# Side-chain requirements for a nanobody against the β-sheet face of CyaY

The surface covered by this nanobody is a face of β-sheet, bordered by loops and short stretches of helix, on the iron donor protein CyaY from Pseudomonadota. It presents several valines, along with prolines, a tryptophan and some polar and charged residues.

Target sequence: MASSDYYEQIEETFEAVEVALESLPDDVDIRGAEGVINATFSNGVVFVFSRQPPTEQLWLATPGGGFHYTWHDDTRTWRDTKSGESFHAFLIEELATHTGLTLIWDDR

Starting nanobody (VHH) sequence: QVQLQESGGGTVQPGGSLKLSCSAAPEPGQTILYMGWFRQAPGQEREFVAGINWDDSKPYYADSVKGRFTISRDNAMNAVYLQMNSVKAEDTAVYYCAALVLGSSDGGNDFYYYWGQGTQVTVSS

The two are predicted to dock like this:
């Protein structure tokens, strides 16, 4: 059972992801259902973001692999459970690699 | 684990045609969201070629193949096909079938890309 803090952080993150994706200079096809964001870019690549309440994680699937993040209160960031990389920085890199697009996070 | 079975690779002359096939065998409780093809030429990064969204059959193509390649699916067979027409030397690569699959879990959803072993397409005169 996931905590109320997890649900607050994951919902803020999903909102930020949608804003960032909608701000791209690309007609990304964003489909949301059942706790996921399915983003299909105009070049046909698909990224999937999903909530994982049983483990209190954020999950990202790309052609590069499956990536799992836990929330770290001390830095207020999602960190990859294997590499320790931040979700924000990794998504910028992953999007550039697979689509050539530059993602800019909205800090408002 | 989802197994992908590819077929149809081979050697073709420039301007010729070739058809690739791929079928997926998802486990009970797994759902295919998207299937398609990536390719990798020697010394290059793997790149997207074509894909098809499973819920509405909307196709997507890399710019380099638009108008020459056609992706299609078989609803009953969990299969995807790539018709390659007017092939060029630049199309020479290992072609990988890919499937984006949702697995079920308690309170969460697992999404993974699964990959075939690859099939060689060689365009030579």
């Amino acid at each position: 059972m996931a905590s109320s803090d997890y649900y607050e952080q994951i919902e803020e993150t999903f909102e930020a992801v949608e804003v960032a994706l909608e701000s791209l200079p690309d007609d990304v096809d964003i489909r949301g259902a059942e706790g996921v964001i399915n983003a299909t870019f105009s070049n046909g690549v698909v990224f999937v973001f999903s909530r994982q309440p049983p483990t209190e994680q954020l999950w990202l699937a790309t052609p590069g692999g499956g990536f799992h993040y836990t929330w770290h209160d001390d830095t207020r960031t999602w960190r990859d459970t294997k590499s320790g990389e931040s979700f924000h920085a990794f998504l910028i890199e992953e999007l550039a690699t697979h689509t050539g697009l530059t993602l800019i996070w909205d800090d408002r | 684990q989802v197994q992908l079975q590819e077929s149809g690779g081979g050697t073709v002359q420039p301007g010729g045609s070739l058809k690739l096939s791929c079928s997926a065998a998802p486990e009970p409780g797994q759902t295919i969201l998207y299937m398609g093809w990536f390719r990798q030429a020697p010394g290059q990064e793997r790149e997207f070629v074509a894909g098809i969204n499973w819920d509405d059959s909307k196709p997507y193509y890399a710019d380099s193949v638009k108008g020459r390649f056609t992706i299609s699916r078989d609803n009953a067979m969990n299969a995807v096909y790539l018709q390659m027409n007017s092939v060029k030397a630049e199309d020479t690569a290992v072609y990988y079938c890919a499937a984006l699959v949702l697995g079920s879990s308690d309170g969460g959803n697992d999404f993974y890309y699964y990959w075939g072993q690859g099939t060689q397409v060689t365009v030579s005169s």

All structures and binding outcomes described here are computed predictions, not measurements. Numbering runs sequentially along each chain rather than following an antibody scheme, and residues belong to the nanobody unless assigned to the target. The starting sequence serves as the first lead.

## 1. Asp110Arg and Tyr113His

In CDR3, Asp110 rests against target Trp59, while Tyr113 hydrogen-bonds to the backbone of target Val46 and contacts target Val46, Thr62 and Pro63. The predicted interface is far worse than that of the current lead. The complex has no reliable geometry, and the effects of the two changes cannot be separated.

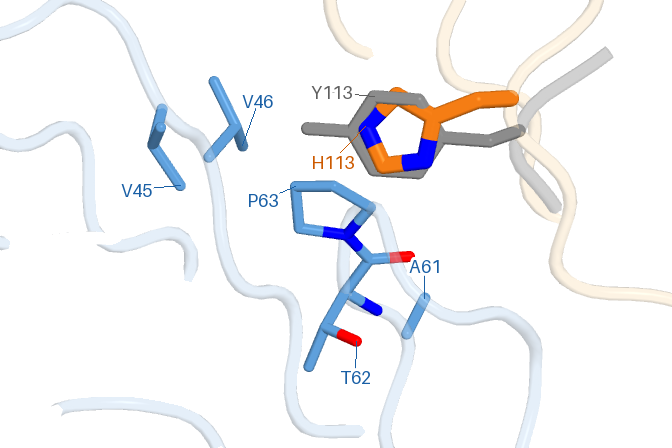
Tyr113His near target Val46, Thr62 and Pro63, with the old side chain gray, the new one orange and target residues blue. Each close-up shows one of several predicted models, with close polar atoms joined by dashes; only those that persist from model to model count as bonds in the text.

## 2. Lys58Phe and Gly108Asp

Lys58 in CDR2 forms a salt bridge with target Asp29, and Gly108 in CDR3 grazes target Arg51 through Pro54. Set against the current lead, the variant shows inferior predicted binding. Its placement is uncertain; Phe58 cannot keep the salt bridge, but either change could be responsible.

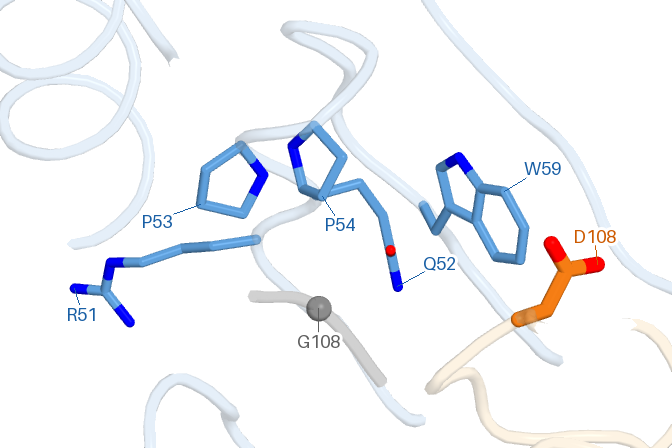
Gly108Asp, laid onto the earlier design's pose, near target Gln52, Pro54 and Trp59.

## 3. Tyr113Phe

This change removes only the hydroxyl from Tyr113, the residue bonded to the backbone of target Val46. Against the current lead, the variant loses heavily on predicted affinity. No dependable binding mode emerges, which suggests that an aromatic ring alone is insufficient here.

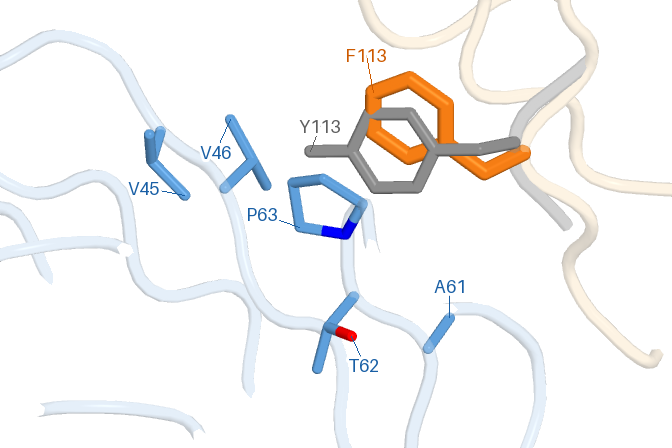
Tyr113Phe, superimposed on the earlier pose, beside target Val46, Thr62 and Pro63.

## 4. Gly108Leu and Asp110Glu

Gly108 skims the target around Pro54, and Asp110 lies against target Trp59. The computed interface is far better, and this design becomes the current lead.

Leu108 contacts target Pro54 and Trp59, while Glu110 stays on that tryptophan and adds a hydrogen bond to target His68. Added nonpolar burial, longer reach or both probably outweigh two lost contacts: Asn109 with target Ser50, and Tyr112 with target Trp59.

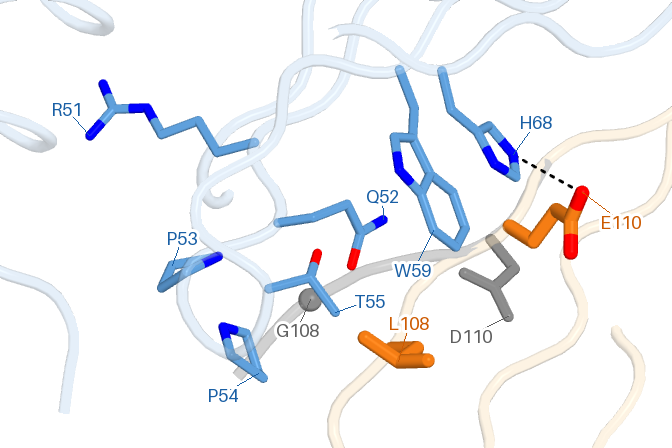
Gly108Leu and Asp110Glu with target Pro54, Trp59 and His68.

## 5. Asp55Ala

In the current lead, Asp55 of CDR2 only brushes target Arg31. The variant's modelled binding proves greatly inferior. Ala55 makes no stable contact, and Asn53 parts from target Arg31. Removing a negative charge near arginine may matter, but these modest contact changes do not explain so large a loss.

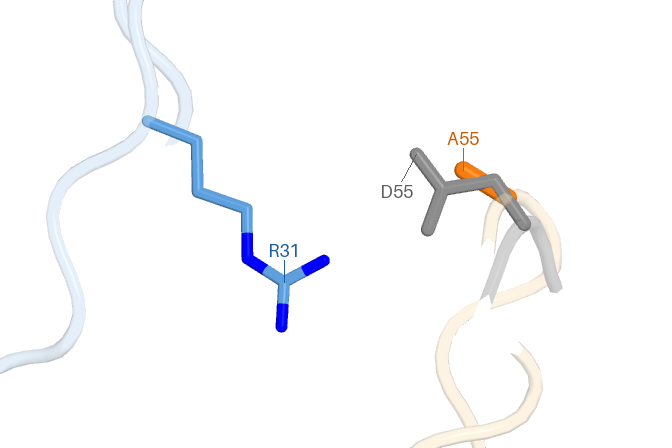
Asp55Ala beside target Arg31.

## 6. Tyr113Trp

Tyr113 retains its bond to target Val46 and lies against target Thr62 and Pro63. With tryptophan there, the design loses by a wide margin on predicted affinity. Its position on CyaY is unresolved; the larger ring, with a differently placed hydrogen-bond donor, may fit the site poorly.

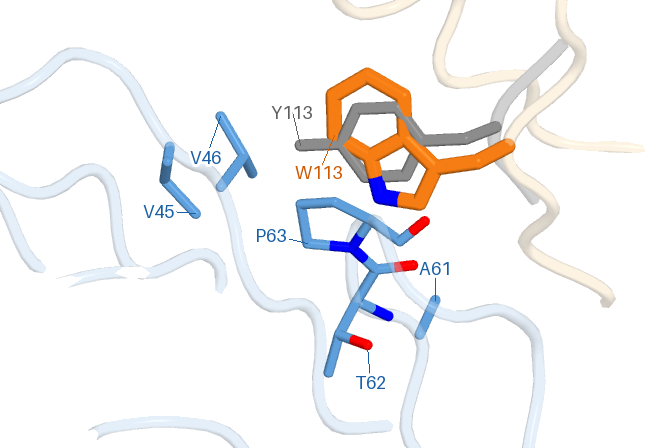
Tyr113Trp near target Val46, Thr62 and Pro63.

## 7. Leu100Met

Leu100 in CDR3 sits on target Val46. The interface computed for methionine is worse than that of the current lead.

Met100 additionally reaches target Val48 and Ala61, and Asn109, Phe111 and Tyr112 gain contacts, although Leu108 leaves target Trp59. The contacts do not clearly explain the decline, and touching more of the target is evidently no guarantee of improvement.

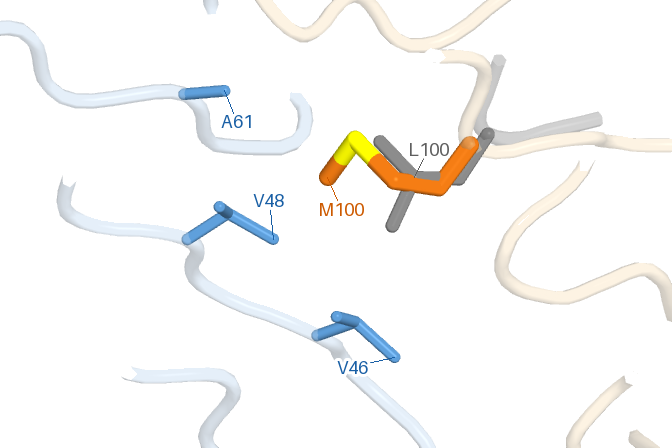
Leu100Met with target Val46, Val48 and Ala61.

## 8. Tyr113Glu

A carboxylate replaces the phenol that links the backbone of target Val46 with target Thr62 and Pro63. Compared with the current lead, predicted binding is far inferior. The complex cannot be placed reliably, plausibly because charged glutamate offers neither a ring nor a side-chain hydrogen-bond donor.

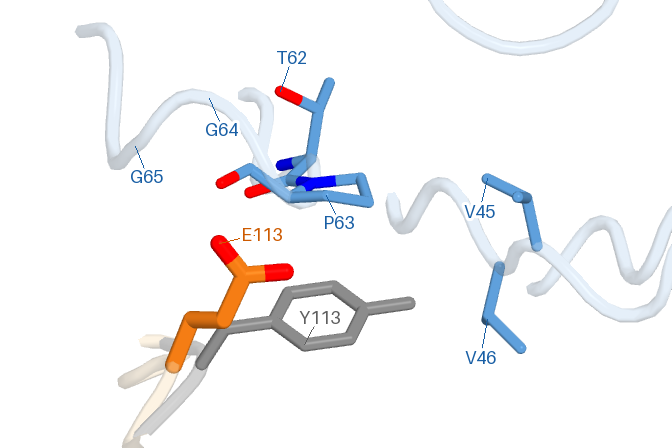
Tyr113Glu, laid onto the earlier pose, near target Val46, Thr62 and Pro63.

## 9. Phe111Val and Tyr112Ala

In CDR3, Phe111 covers target Val36, Val48 and Ser50, and Tyr112 lies over target Gly65 and Gly66. The variant loses badly to the current lead on expected affinity.

Val111 reaches only target Val48, Ala112 has no lasting contact, and Asn53 and Tyr60 disengage from target Arg31. The smaller side chains probably leave the sheet poorly covered, though each one's share is unknown.

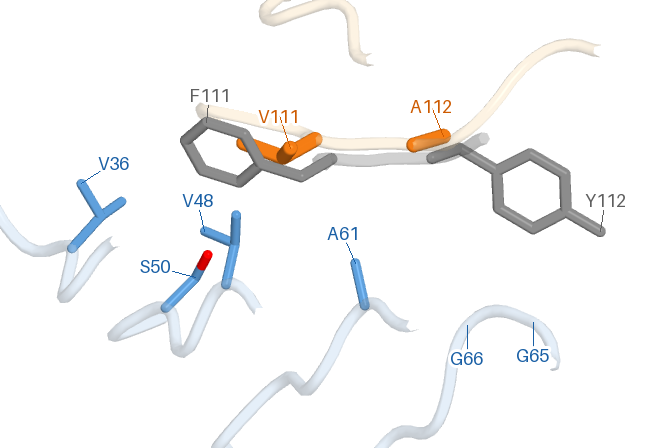
Phe111Val and Tyr112Ala with target Val36, Val48, Ser50, Gly65 and Gly66.

## 10. Glu110Leu and Tyr113Arg

Glu110 engages target Trp59 and His68, while Tyr113 bonds to target Val46. The predicted interface is much poorer than the current lead's, with no trustworthy arrangement of the partners. Leucine cannot keep the side-chain bond to target His68, although earlier designs suggest that replacing Tyr113 could suffice.

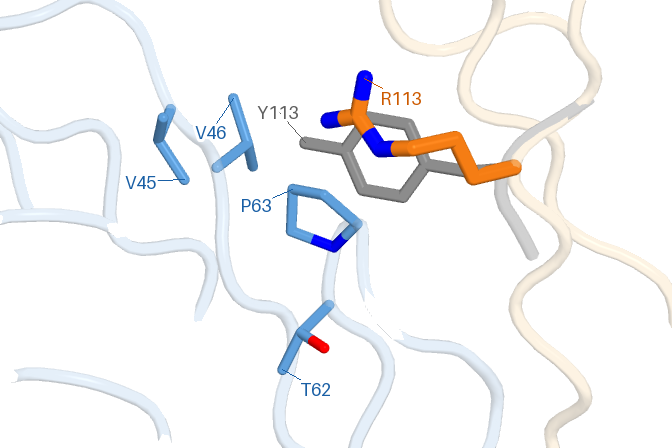
Tyr113Arg, overlaid on the earlier pose, beside target Val46, Thr62 and Pro63.

## 11. Tyr60Ser and Leu100Val

Tyr60 in CDR2 hydrogen-bonds to target Asp29 and Arg31 and rests on target Thr40 and Gly44; Leu100 touches target Val46. Set against the current lead, the variant has far weaker modelled binding. Its contacts are undetermined, but shortening either side chain could remove useful packing.

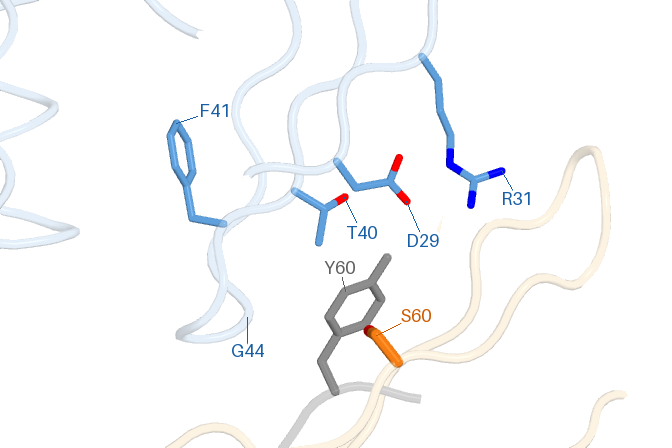
Tyr60Ser near target Asp29, Arg31, Thr40 and Gly44.

## 12. Lys58His and Tyr60His

Lys58 pairs with target Asp29 while lying near the like charge of target Arg31, and Tyr60 bonds to both. The variant loses decisively on predicted affinity. No clear binding mode results, perhaps because histidine is shorter than either residue and mostly uncharged.

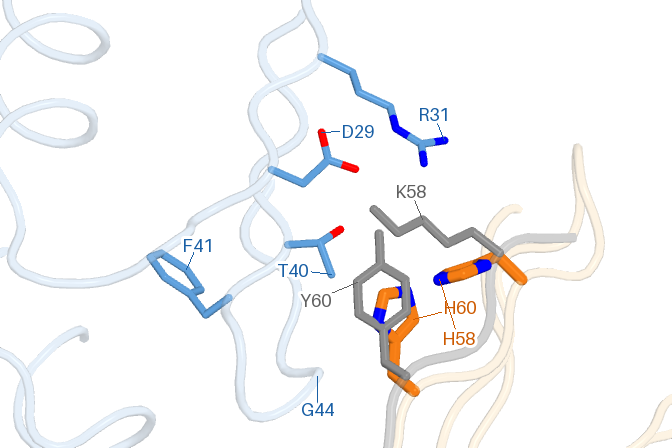
Lys58His and Tyr60His with target Asp29, Arg31 and Thr40.

## 13. Leu108Asp and Glu110Asp

Leu108 contacts target Pro54 and Trp59, and Glu110 contacts target Trp59 and His68. The computed interface is far worse than that of the current lead.

Both aspartates still touch target Trp59, but the contacts with target Pro54 and His68 disappear, and Asn53 and Tyr60 release target Arg31. This largely undoes design 4 and again suggests a need for nonpolar bulk, reach or both.

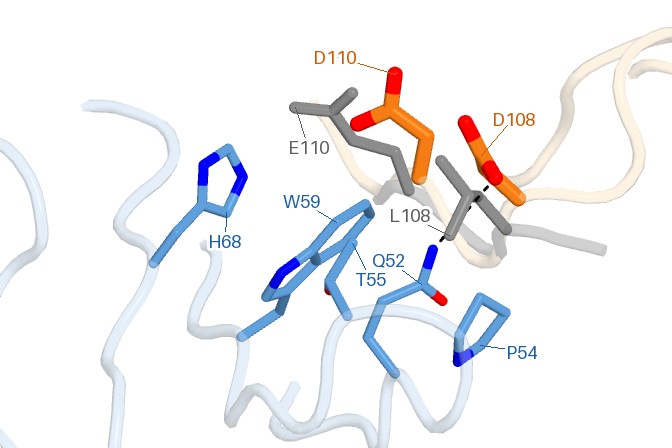
Leu108Asp and Glu110Asp beside target Pro54, Trp59 and His68.

## 14. Asn53Lys and Asp56Thr

In CDR2, Asn53 leans on target Arg31, with which Asp56 forms a salt bridge. Compared with the current lead, the variant has superior predicted binding, and both changes are carried forward.

Lys53 lies against target Thr40 and hydrogen-bonds to it, despite the nearby positive charge of target Arg31. Thr56 makes no persistent contact, Lys58 loses its salt bridge, and Tyr60 loses its bonds to target Asp29 and Arg31. The new contact may compensate, but it does not fully explain the gain, and neither change is tested alone.

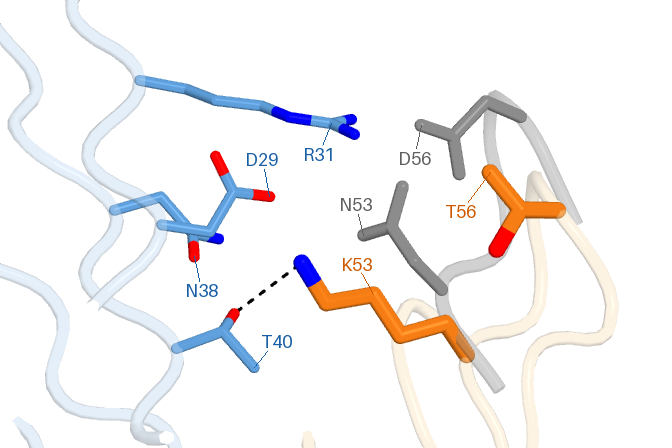
Asn53Lys and Asp56Thr with target Asp29, Arg31 and Thr40.

## 15. Phe111Pro and Tyr113Trp

Phe111 spans target Val36, Val48 and Ser50, while Tyr113 engages target Val46, Thr62 and Pro63. Against the current lead, the variant loses heavily on computed affinity.

Pro111 exchanges target Val36 for target Ala61, and Trp113 preserves the backbone hydrogen bond. Proline may distort the loop, but tryptophan also fares poorly alone in design 6, so side-chain shape probably matters alongside that bond.

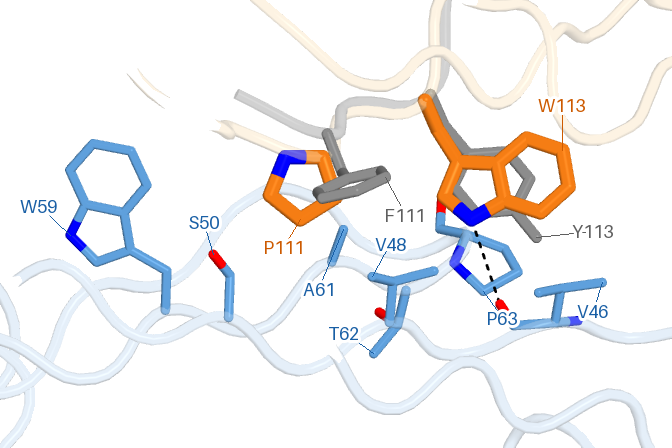
Phe111Pro and Tyr113Trp near target Val46, Val48, Ala61 and Pro63.

## 16. Tyr34Val

Tyr34 in CDR1 hydrogen-bonds to the backbone of target Gly44 and touches target Val46. The predicted interface is about equal to that of the current lead, which is retained.

Val34 scarcely reaches target Val46, while Leu108 regains target Trp59 and Glu110 regains target His68. Either the tyrosine contributes little, or these gains offset its removal.

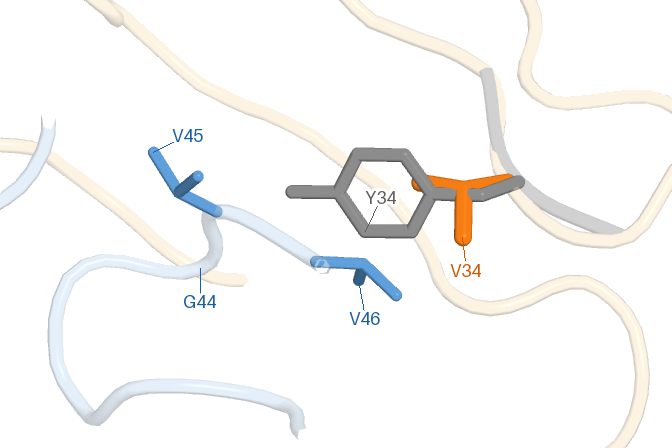
Tyr34Val beside target Gly44, Val45 and Val46.

## 17. Tyr34Gln

Glutamine replaces the same tyrosine next to target Gly44 and Val46. Set against the current lead, the variant shows better modelled binding, and the change is kept.

Gln34 preserves the bond to target Gly44 without contacting target Val46. Elsewhere, Tyr112 gains target Gly65, Phe111 leaves target Ser50, and Lys53 is no longer close to target Arg31. Since valine only ties, the benefit may come from keeping the hydrogen bond with a slimmer, more flexible side chain.

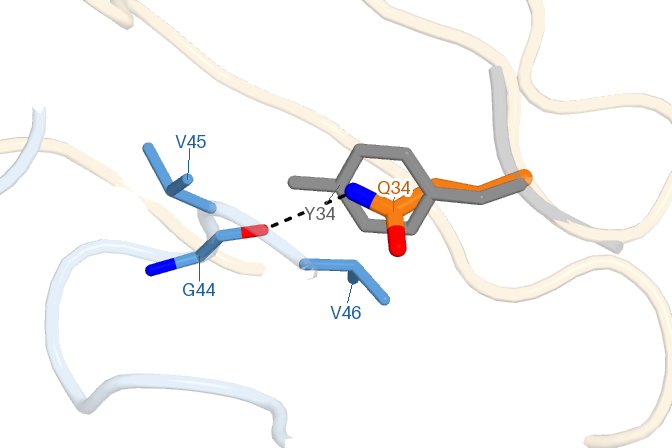
Tyr34Gln beside target Gly44, Val45 and Val46.

## The final design and the preferences of CyaY

Design 17 is the best overall, with predicted binding far better than at the start. It carries Tyr34Gln, Asn53Lys, Asp56Thr, Gly108Leu and Asp110Glu, and its interface is modelled with confidence.

Final sequence: QVQLQESGGGTVQPGGSLKLSCSAAPEPGQTILQMGWFRQAPGQEREFVAGIKWDTSKPYYADSVKGRFTISRDNAMNAVYLQMNSVKAEDTAVYYCAALVLGSSDGLNEFYYYWGQGTQVTVSS

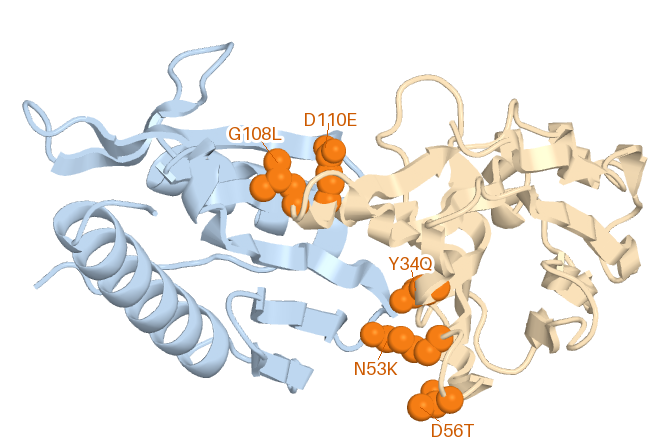
The final complex, with CyaY pale blue, the nanobody pale orange and side chains that differ from the start as orange spheres.

The predictions favor a CDR3 that covers the sheet's valines with Leu100 and Phe111, lays Tyr112 over target Gly65 and Gly66, and bonds Tyr113 to the backbone of target Val46. Around target Pro54 and Trp59, they prefer nonpolar Leu108 together with the longer acid Glu110. Outside CDR3, they favor a flexible hydrogen-bonding residue at 34 and, near target Thr40, the ring of Tyr60 and the reach of Lys53, introduced with Thr56. Framework Phe38 and Trp115 contact target Pro63, and Phe48 covers target Asn43 through Val45, although these positions are untested.

The predictions argue most consistently against replacing Tyr113, even with another aromatic residue. They also disfavor Ala55, Met100, and combinations that place aspartate at 108 or shrink the rings at 60, 111 and 112. Overall, they appear to reward well-fitted packing and hydrogen bonds to the target's backbone more than salt bridges to target Asp29 and Arg31.